Interviewer: The target is a DUF7344 domain-containing protein from Haloarcula: MKRERDGPDLLSGSDSWELGDDVAPLPSQLFKALAGPRRCHVLAILLDRPNISVDELTDIIVGWQTTIDGPSGPDEWAQVKIELVHAHLPLLDDMGLVAFDDREGEVQLQSLADPVEHAIRFAEQYERVLDRSGRQTE

The starting nanobody, numbered sequentially along its chain, is: QVQLVESGGGLVQAEGSLRLSCLVSGDRFKAYAYGWYRQAPGKQREFVARIYSNGRTKYADSVRGRFTISKDNSKKTLYLQMGSLQPEDTAVYYCRLITGGDYWGQGTQVTVSS

Computed backbone of the complex, before any changes:
Amino acid sequence: MKRERDGPDLLSGSDSWELGDDVAPLPSQLFKALAGPRRCHVLAILLDRPNISVDELTDIIVGWQTTIDGPSGPDEWAQVKIELVHAHLPLLDDMGLVAFDDREGEVQLQSLADPVEHAIRFAEQYERVLDRSGRQTE
Amino acid sequence: QVQLVESGGGLVQAEGSLRLSCLVSGDRFKAYAYGWYRQAPGKQREFVARIYSNGRTKYADSVRGRFTISKDNSKKTLYLQMGSLQPEDTAVYYCRLITGGDYWGQGTQVTVSS
Repeated sequence: MKRERDGPDLLSGSDSWELGDDVAPLPSQLFKALAGPRRCHVLAILLDRPNISVDELTDIIVGWQTTIDGPSGPDEWAQVKIELVHAHLPLLDDMGLVAFDDREGEVQLQSLADPVEHAIRFAEQYERVLDRSGRQTE
Repeated sequence: QVQLVESGGGLVQAEGSLRLSCLVSGDRFKAYAYGWYRQAPGKQREFVARIYSNGRTKYADSVRGRFTISKDNSKKTLYLQMGSLQPEDTAVYYCRLITGGDYWGQGTQVTVSS
């Protein structure tokens, strides 16, 4: 059964604003994480695949770029992986959103509070709209 | 609101051991990841170890196999067991709440003499 979406209207759980044991970064830090399009994409992938290797994450991102732009040079995979390993995953790890094990090449999404998940999904949907417009950026 | 207070630092001989503690005030201790960082004089603060809410751990290469991070949820306390200490481990050690914000303890000095 397909689930239609109602991000903000699905703040279920009564009147409670309790976050329980789930991760809820400061709003400014969450928005900093979401300010990067690559990080939005990474977090959206992780919402569906909470345990993933860095190599598989790289494959998914490069696969999207290849579908849009066609095959690029052999270094695109390596460039994306370098960005993930040296910039994006460490930042997300430092915010407590992911556990990044650079030694084992593994990424695990932490247990995020519902508002955080909703923000990530909204940001990803917004990025998809811009990509479908085709004229925003190359 | 949240405060972190380190203790357990001191002077120790090379190859010795030391255990640091970090008492965390505030709610939701179990929900967060925590870390230990260190800063030697004239150097930048560097990552040492992290423990996630599910108990998974991560270490800097320089301390892997020698240091162990752990926590006790009921005591709201983070620990760093340091073994096989070397002079290059000399630093102020800080505990940190991992939320992307600036939640650091005041630091505790560890000095390893040869």

Designer: All structures and binding effects here are computed, not measured.

Interviewer: The binder's Arg28, in CDR1, rests on target Leu19 and hydrogen-bonds to the backbone of Gly20 and Asp22. Gly101, in CDR3, grazes target Gln29. Would Arg28 to Ser with Gly101 to Asp strengthen predicted binding?

Designer: No, it would weaken greatly, leaving no reliable pose. Serine probably cannot reach that backbone, though either swap could be responsible.

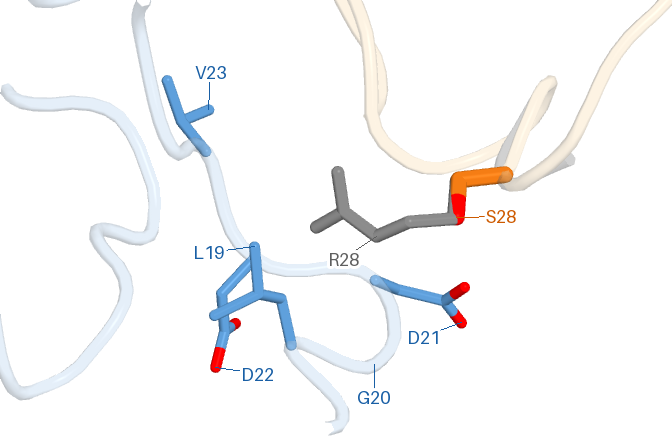
Arg28 to Ser, overlaid on the parent pose near target Leu19, Gly20 and Asp22, with the old side chain gray, the new orange and the target blue. Only one of the repeated predictions is pictured each time, with dashes for its possible hydrogen bonds; the text follows the consensus of the predictions, so the two can differ.

Interviewer: Arg56, in CDR2, hydrogen-bonds to target Gln108, and Tyr103, in CDR3, lies against target Leu26. Does Arg56 to Ile with Tyr103 to Phe outperform the parent sequence?

Designer: Yes, in the predictions, and it becomes the new parent. Ile56 only brushes Gln108, while Phe103 stays on Leu26, a nonpolar contact needing no hydroxyl. These contacts don't explain the gain.

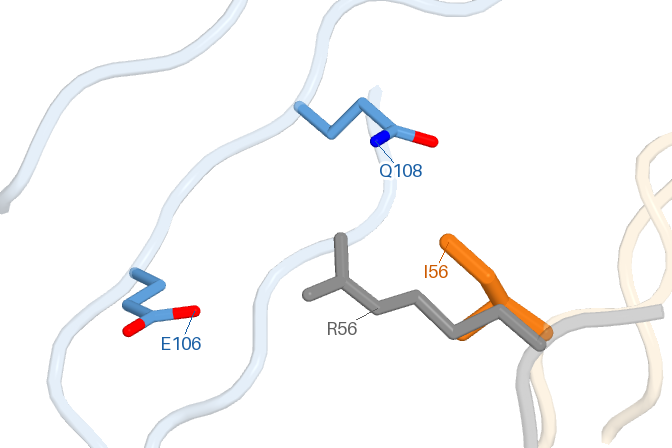
Arg56 to Ile beside target Glu106 and Gln108.

Interviewer: Asn54 hydrogen-bonds to target Gln108, and Thr99 skims the target around Leu26 and Asp94. Verdict on Asn54 to Thr with Thr99 to Lys?

Designer: Predicted to be very detrimental. Thr54 bonds to target Gln110 instead, Lys99 meets Leu26, and Ile56 settles against Gln108. A charge beside leucine may be costly.

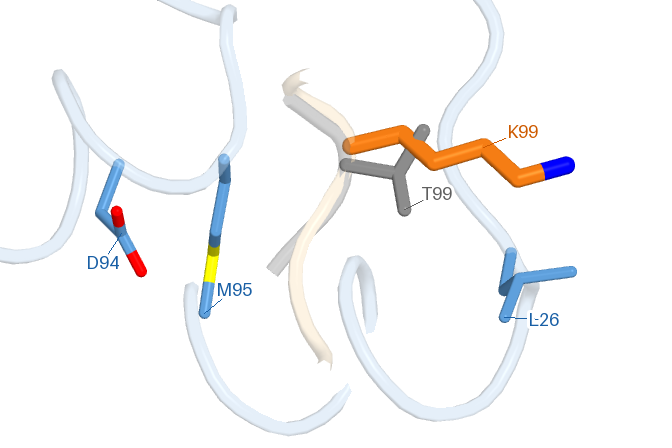
Thr99 to Lys near target Leu26, Asp94 and Met95.

Interviewer: Next are Arg28 to Ile, Lys30 to His and Ala31 to Asn. Arg28 holds the target's loop backbone, while Lys30 and Ala31 touch target Asp21, the lysine through a salt bridge. True or false: predicted binding suffers.

Designer: True, badly. Ile28 loses steady contact, His30 offers Asp21 a hydrogen bond instead, and Asn31 still touches it. Tyr32 gains a bond to target Ala24's backbone, but removing positive charge beside this acidic loop probably costs more.

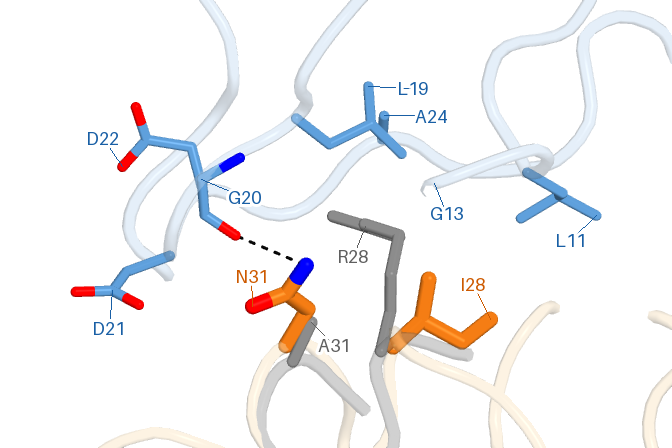
Ala31 to Asn and Arg28 to Ile near target Leu19 through Asp22.

Interviewer: Tyr52 hydrogen-bonds to target Asp93 and lies against Ala99 and Gln110. Would Tyr52 to Met, with Lys30 to Tyr at the Asp21 salt bridge, improve modelled binding?

Designer: No, it would fall sharply, with no dependable pose. Methionine lacks the hydroxyl and tyrosine the charge, so both polar links are presumably lost.

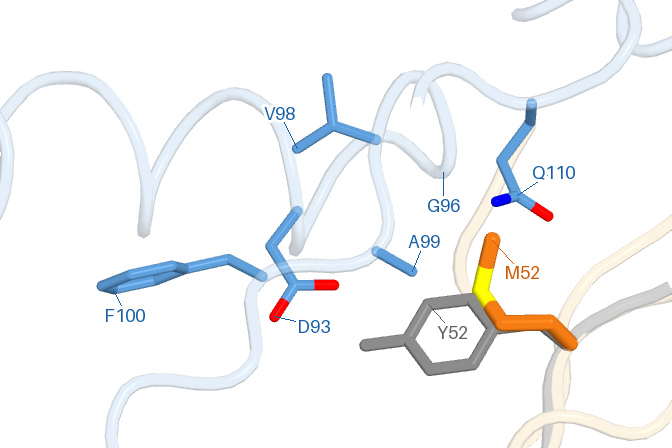
Tyr52 to Met, overlaid on the parent pose near target Asp93, Ala99 and Gln110.

Interviewer: Tyr32 grazes target Ala24, and Phe103 sits on target Leu26. Does Tyr32 to Phe with Phe103 to Asp beat the parent?

Designer: No, predicted performance is on par, so the parent stays. Neither new residue keeps steady contact, suggesting that both positions are peripheral.

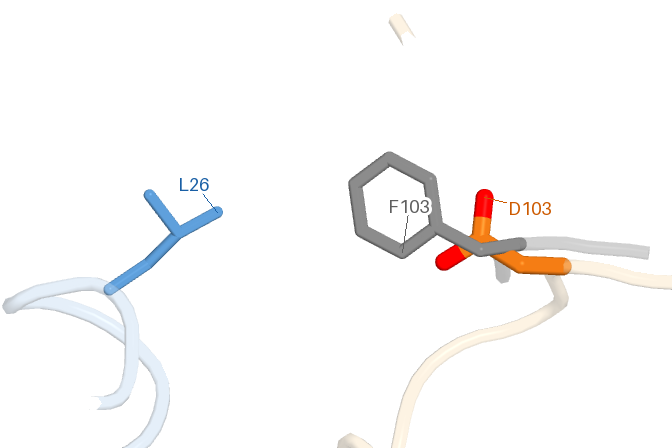
Phe103 to Asp near target Leu26.

Interviewer: Ile98 presses on target Asp94. Verdict on Ile98 to Phe, together with Phe103 to Arg beside target Leu26?

Designer: Strongly detrimental in the model. Phe98 still touches Asp94 and Ile56 meets target Gln108, but Arg103 has no stable partner, and Gly100 loses its backbone hydrogen bond with Asp94. The bulky ring may displace CDR3.

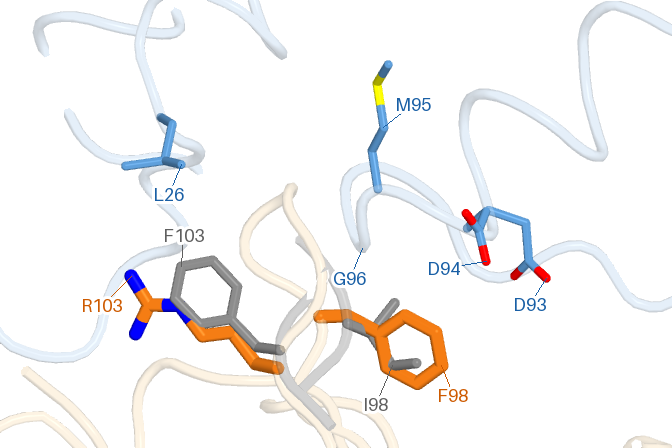
Ile98 to Phe and Phe103 to Arg near target Leu26 and Asp94.

Interviewer: Arg50 forms salt bridges with target Asp93 and Asp94 and bonds to Asp93's backbone. True or false: Arg50 to Tyr, with Phe103 to Gln at the Leu26 contact, lowers predicted binding.

Designer: True, steeply, and no credible pose emerges. Since position 103 tolerates aspartate, I suspect the lost charge against the acidic pair.

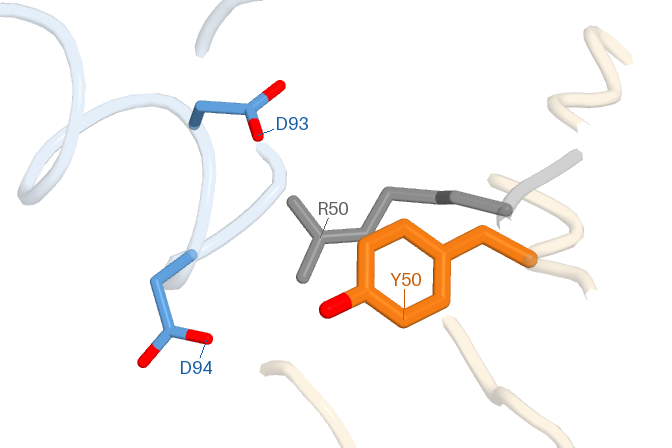
Arg50 to Tyr beside target Asp93 and Asp94.

Interviewer: Ala31 touches target Asp21, and Tyr52 bonds to target Asp93. Would Ala31 to Ile with Tyr52 to Phe tighten predicted binding?

Designer: No, it would be far weaker, with the pose unresolved. Phenylalanine keeps the ring, so the missing hydroxyl may matter, or isoleucine may crowd the loop.

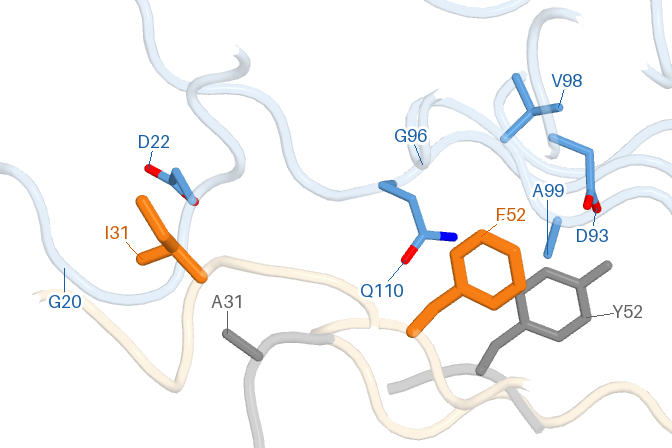
Tyr52 to Phe and Ala31 to Ile near target Gly20, Asp22 and Asp93.

Interviewer: Tyr52, Gly100 and Phe103 contact target Asp93, Asp94 and Leu26, respectively. Does combining Tyr52 to Asn, Gly100 to Phe and Phe103 to Leu outperform the parent?

Designer: No, it is predicted to underperform severely and finds no convincing placement. Asparagine may be too short for Asp93, and a ring at 100 could obstruct the backbone's close approach.

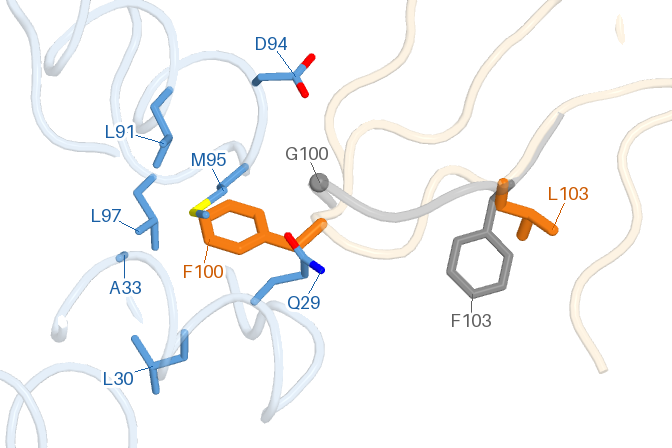
Gly100 to Phe and Phe103 to Leu, overlaid on the parent pose near target Gln29, Asp94 and Met95.

Interviewer: Tyr32 lightly touches target Ala24, as Ser53 does target Val23 and Gln110. Verdict on Tyr32 to Glu with Ser53 to Asp?

Designer: Highly detrimental by prediction, without a trustworthy pose. Nearby target Asp21 and Asp22 plausibly repel the added negative charges.

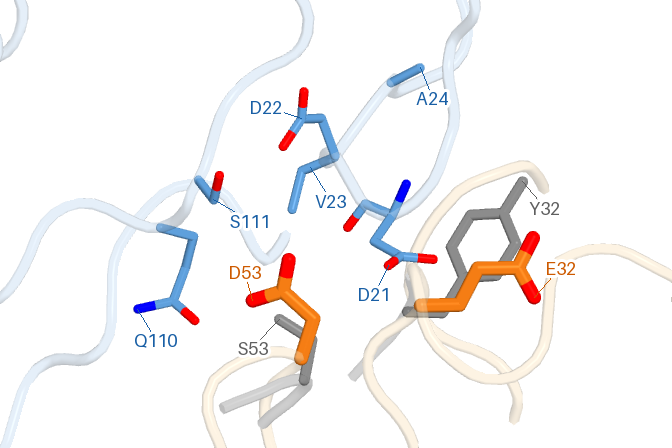
Tyr32 to Glu and Ser53 to Asp near target Asp21 through Ala24 and Gln110.

Interviewer: Take Arg28 to Trp at the target's Gly20 loop, Ser53 to Asn by target Gln110, and Thr99 to Lys by target Leu26. True or false: modelled binding declines.

Designer: True, drastically, and the pose is uncertain. Tryptophan probably cannot copy arginine's backbone bonds, but Lys99 is also under suspicion.

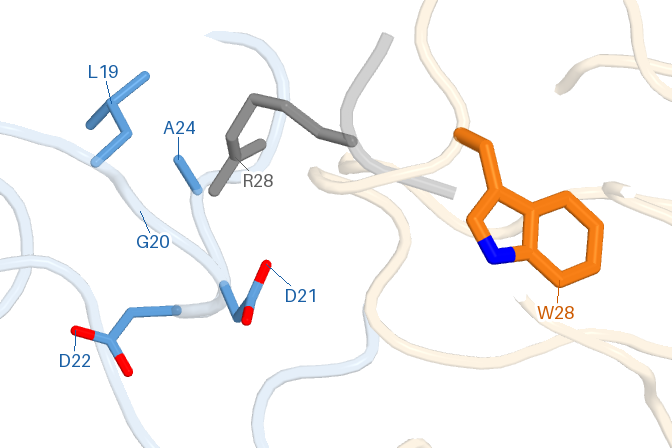
Arg28 to Trp, overlaid on the parent pose near target Leu19 through Asp22.

Interviewer: Arg28 bonds to target Gly20 and Asp22, Tyr32 skims target Ala24, and Tyr52 bonds to target Asp93. Would Arg28 to Lys, Tyr32 to Phe and Tyr52 to Arg raise predicted affinity?

Designer: No, it would drop a long way, with no settled pose. Phe32 is tolerated elsewhere, so arginine's forked tip at 28 or tyrosine's fit at 52 likely matters beyond simple charge.

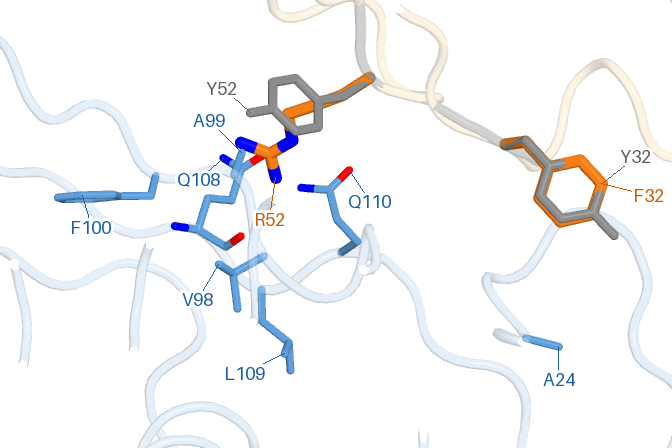
Tyr52 to Arg and Tyr32 to Phe, overlaid on the parent pose near target Ala24, Ala99 and Gln110.

Interviewer: Does Tyr32 to Ala, at the faint contact with target Ala24, plus Arg50 to Ser, at the bridges to target Asp93 and Asp94, surpass the parent?

Designer: No, its predicted binding is much poorer. Neither small residue holds the target, although Ile56 meets target Gln108. Losing the salt bridges again seems the likeliest cause.

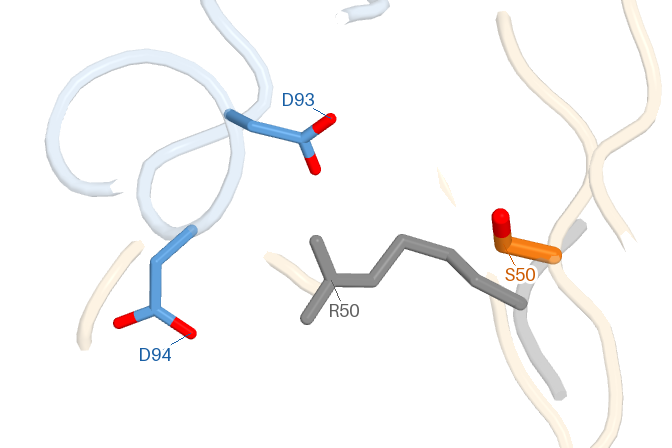
Arg50 to Ser near target Asp93 and Asp94.

Interviewer: Ala31 rests against target Asp21, and Gly101 brushes target Gln29. Verdict on Ala31 to Met with Gly101 to Phe?

Designer: Computed to be severely detrimental, with no clear pose. Either site may lack room for a large side chain.

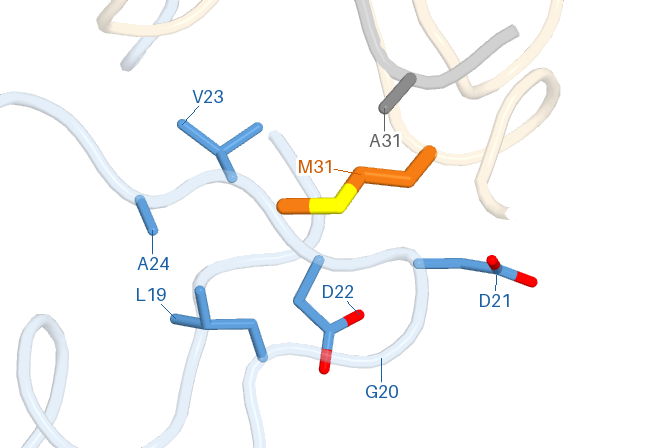
Ala31 to Met near target Leu19 through Ala24.

Interviewer: Asn54 bonds to target Gln108, Ile98 touches target Asp94, and Thr99 grazes target Leu26. True or false: Asn54 to Ser, Ile98 to Val and Thr99 to Ile reduce predicted binding.

Designer: False, it improves, and all three are kept. Ser54 bonds to target Gln110 through backbone and side chain, Val98 stays on Asp94, and Ile99 nestles against Leu26. Ile56 also meets target Ala99 and Gln108, and Gly100 bonds to target Gln29. Isoleucine probably suits leucine better than lysine does, but no swap earns sole credit.

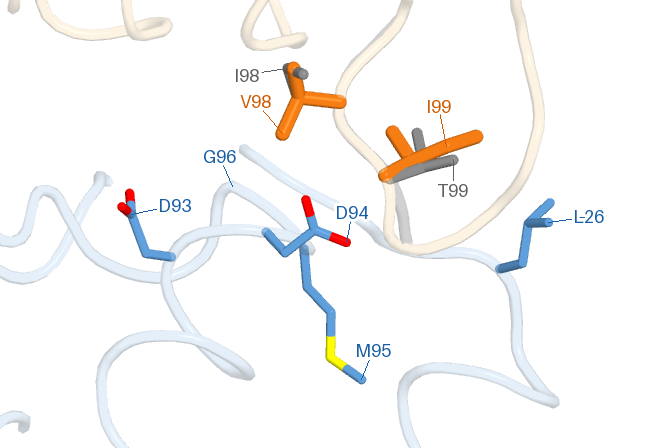
Ile98 to Val and Thr99 to Ile near target Leu26 and Asp94.

Interviewer: Which design comes out best?

Designer: That one, which also carries Arg56 to Ile and Tyr103 to Phe. It is predicted to outperform the start, with a confidently modelled interface: QVQLVESGGGLVQAEGSLRLSCLVSGDRFKAYAYGWYRQAPGKQREFVARIYSSGITKYADSVRGRFTISKDNSKKTLYLQMGSLQPEDTAVYYCRLVIGGDFWGQGTQVTVSS

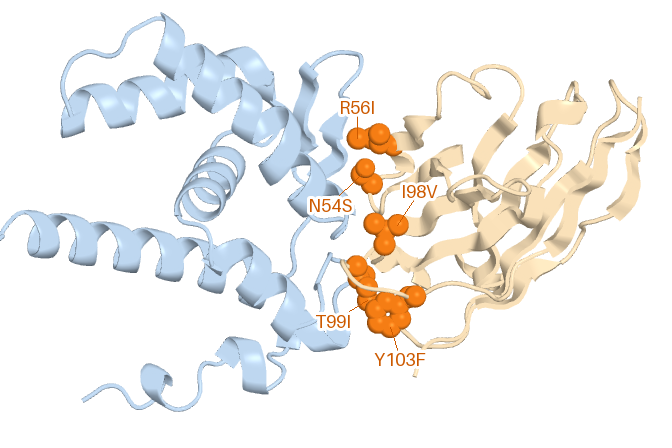
The final complex, target pale blue and binder pale orange, with changed side chains as orange spheres.

Interviewer: What does this target want from a binder?

Designer: The predictions favor positive charge and hydrogen-bond donors facing its acidic patches. Binder Arg28 and Lys30 hold the loop around target Asp21, while Arg50, Tyr52, Lys58 and Arg96 engage target Asp93 and Asp94, helped by Gly100's backbone. They also favor a small polar residue at 54 for target Gln110, and compact nonpolar ones at 56, 98 and 99, with 103 more forgiving.

They disfavor replacing Arg28, Lys30, Arg50 or Tyr52, adding acids near the acidic loop, lysine at 99, and bulk at 31, 98, 100 or 101. Every step combines swaps, so these preferences remain inferences.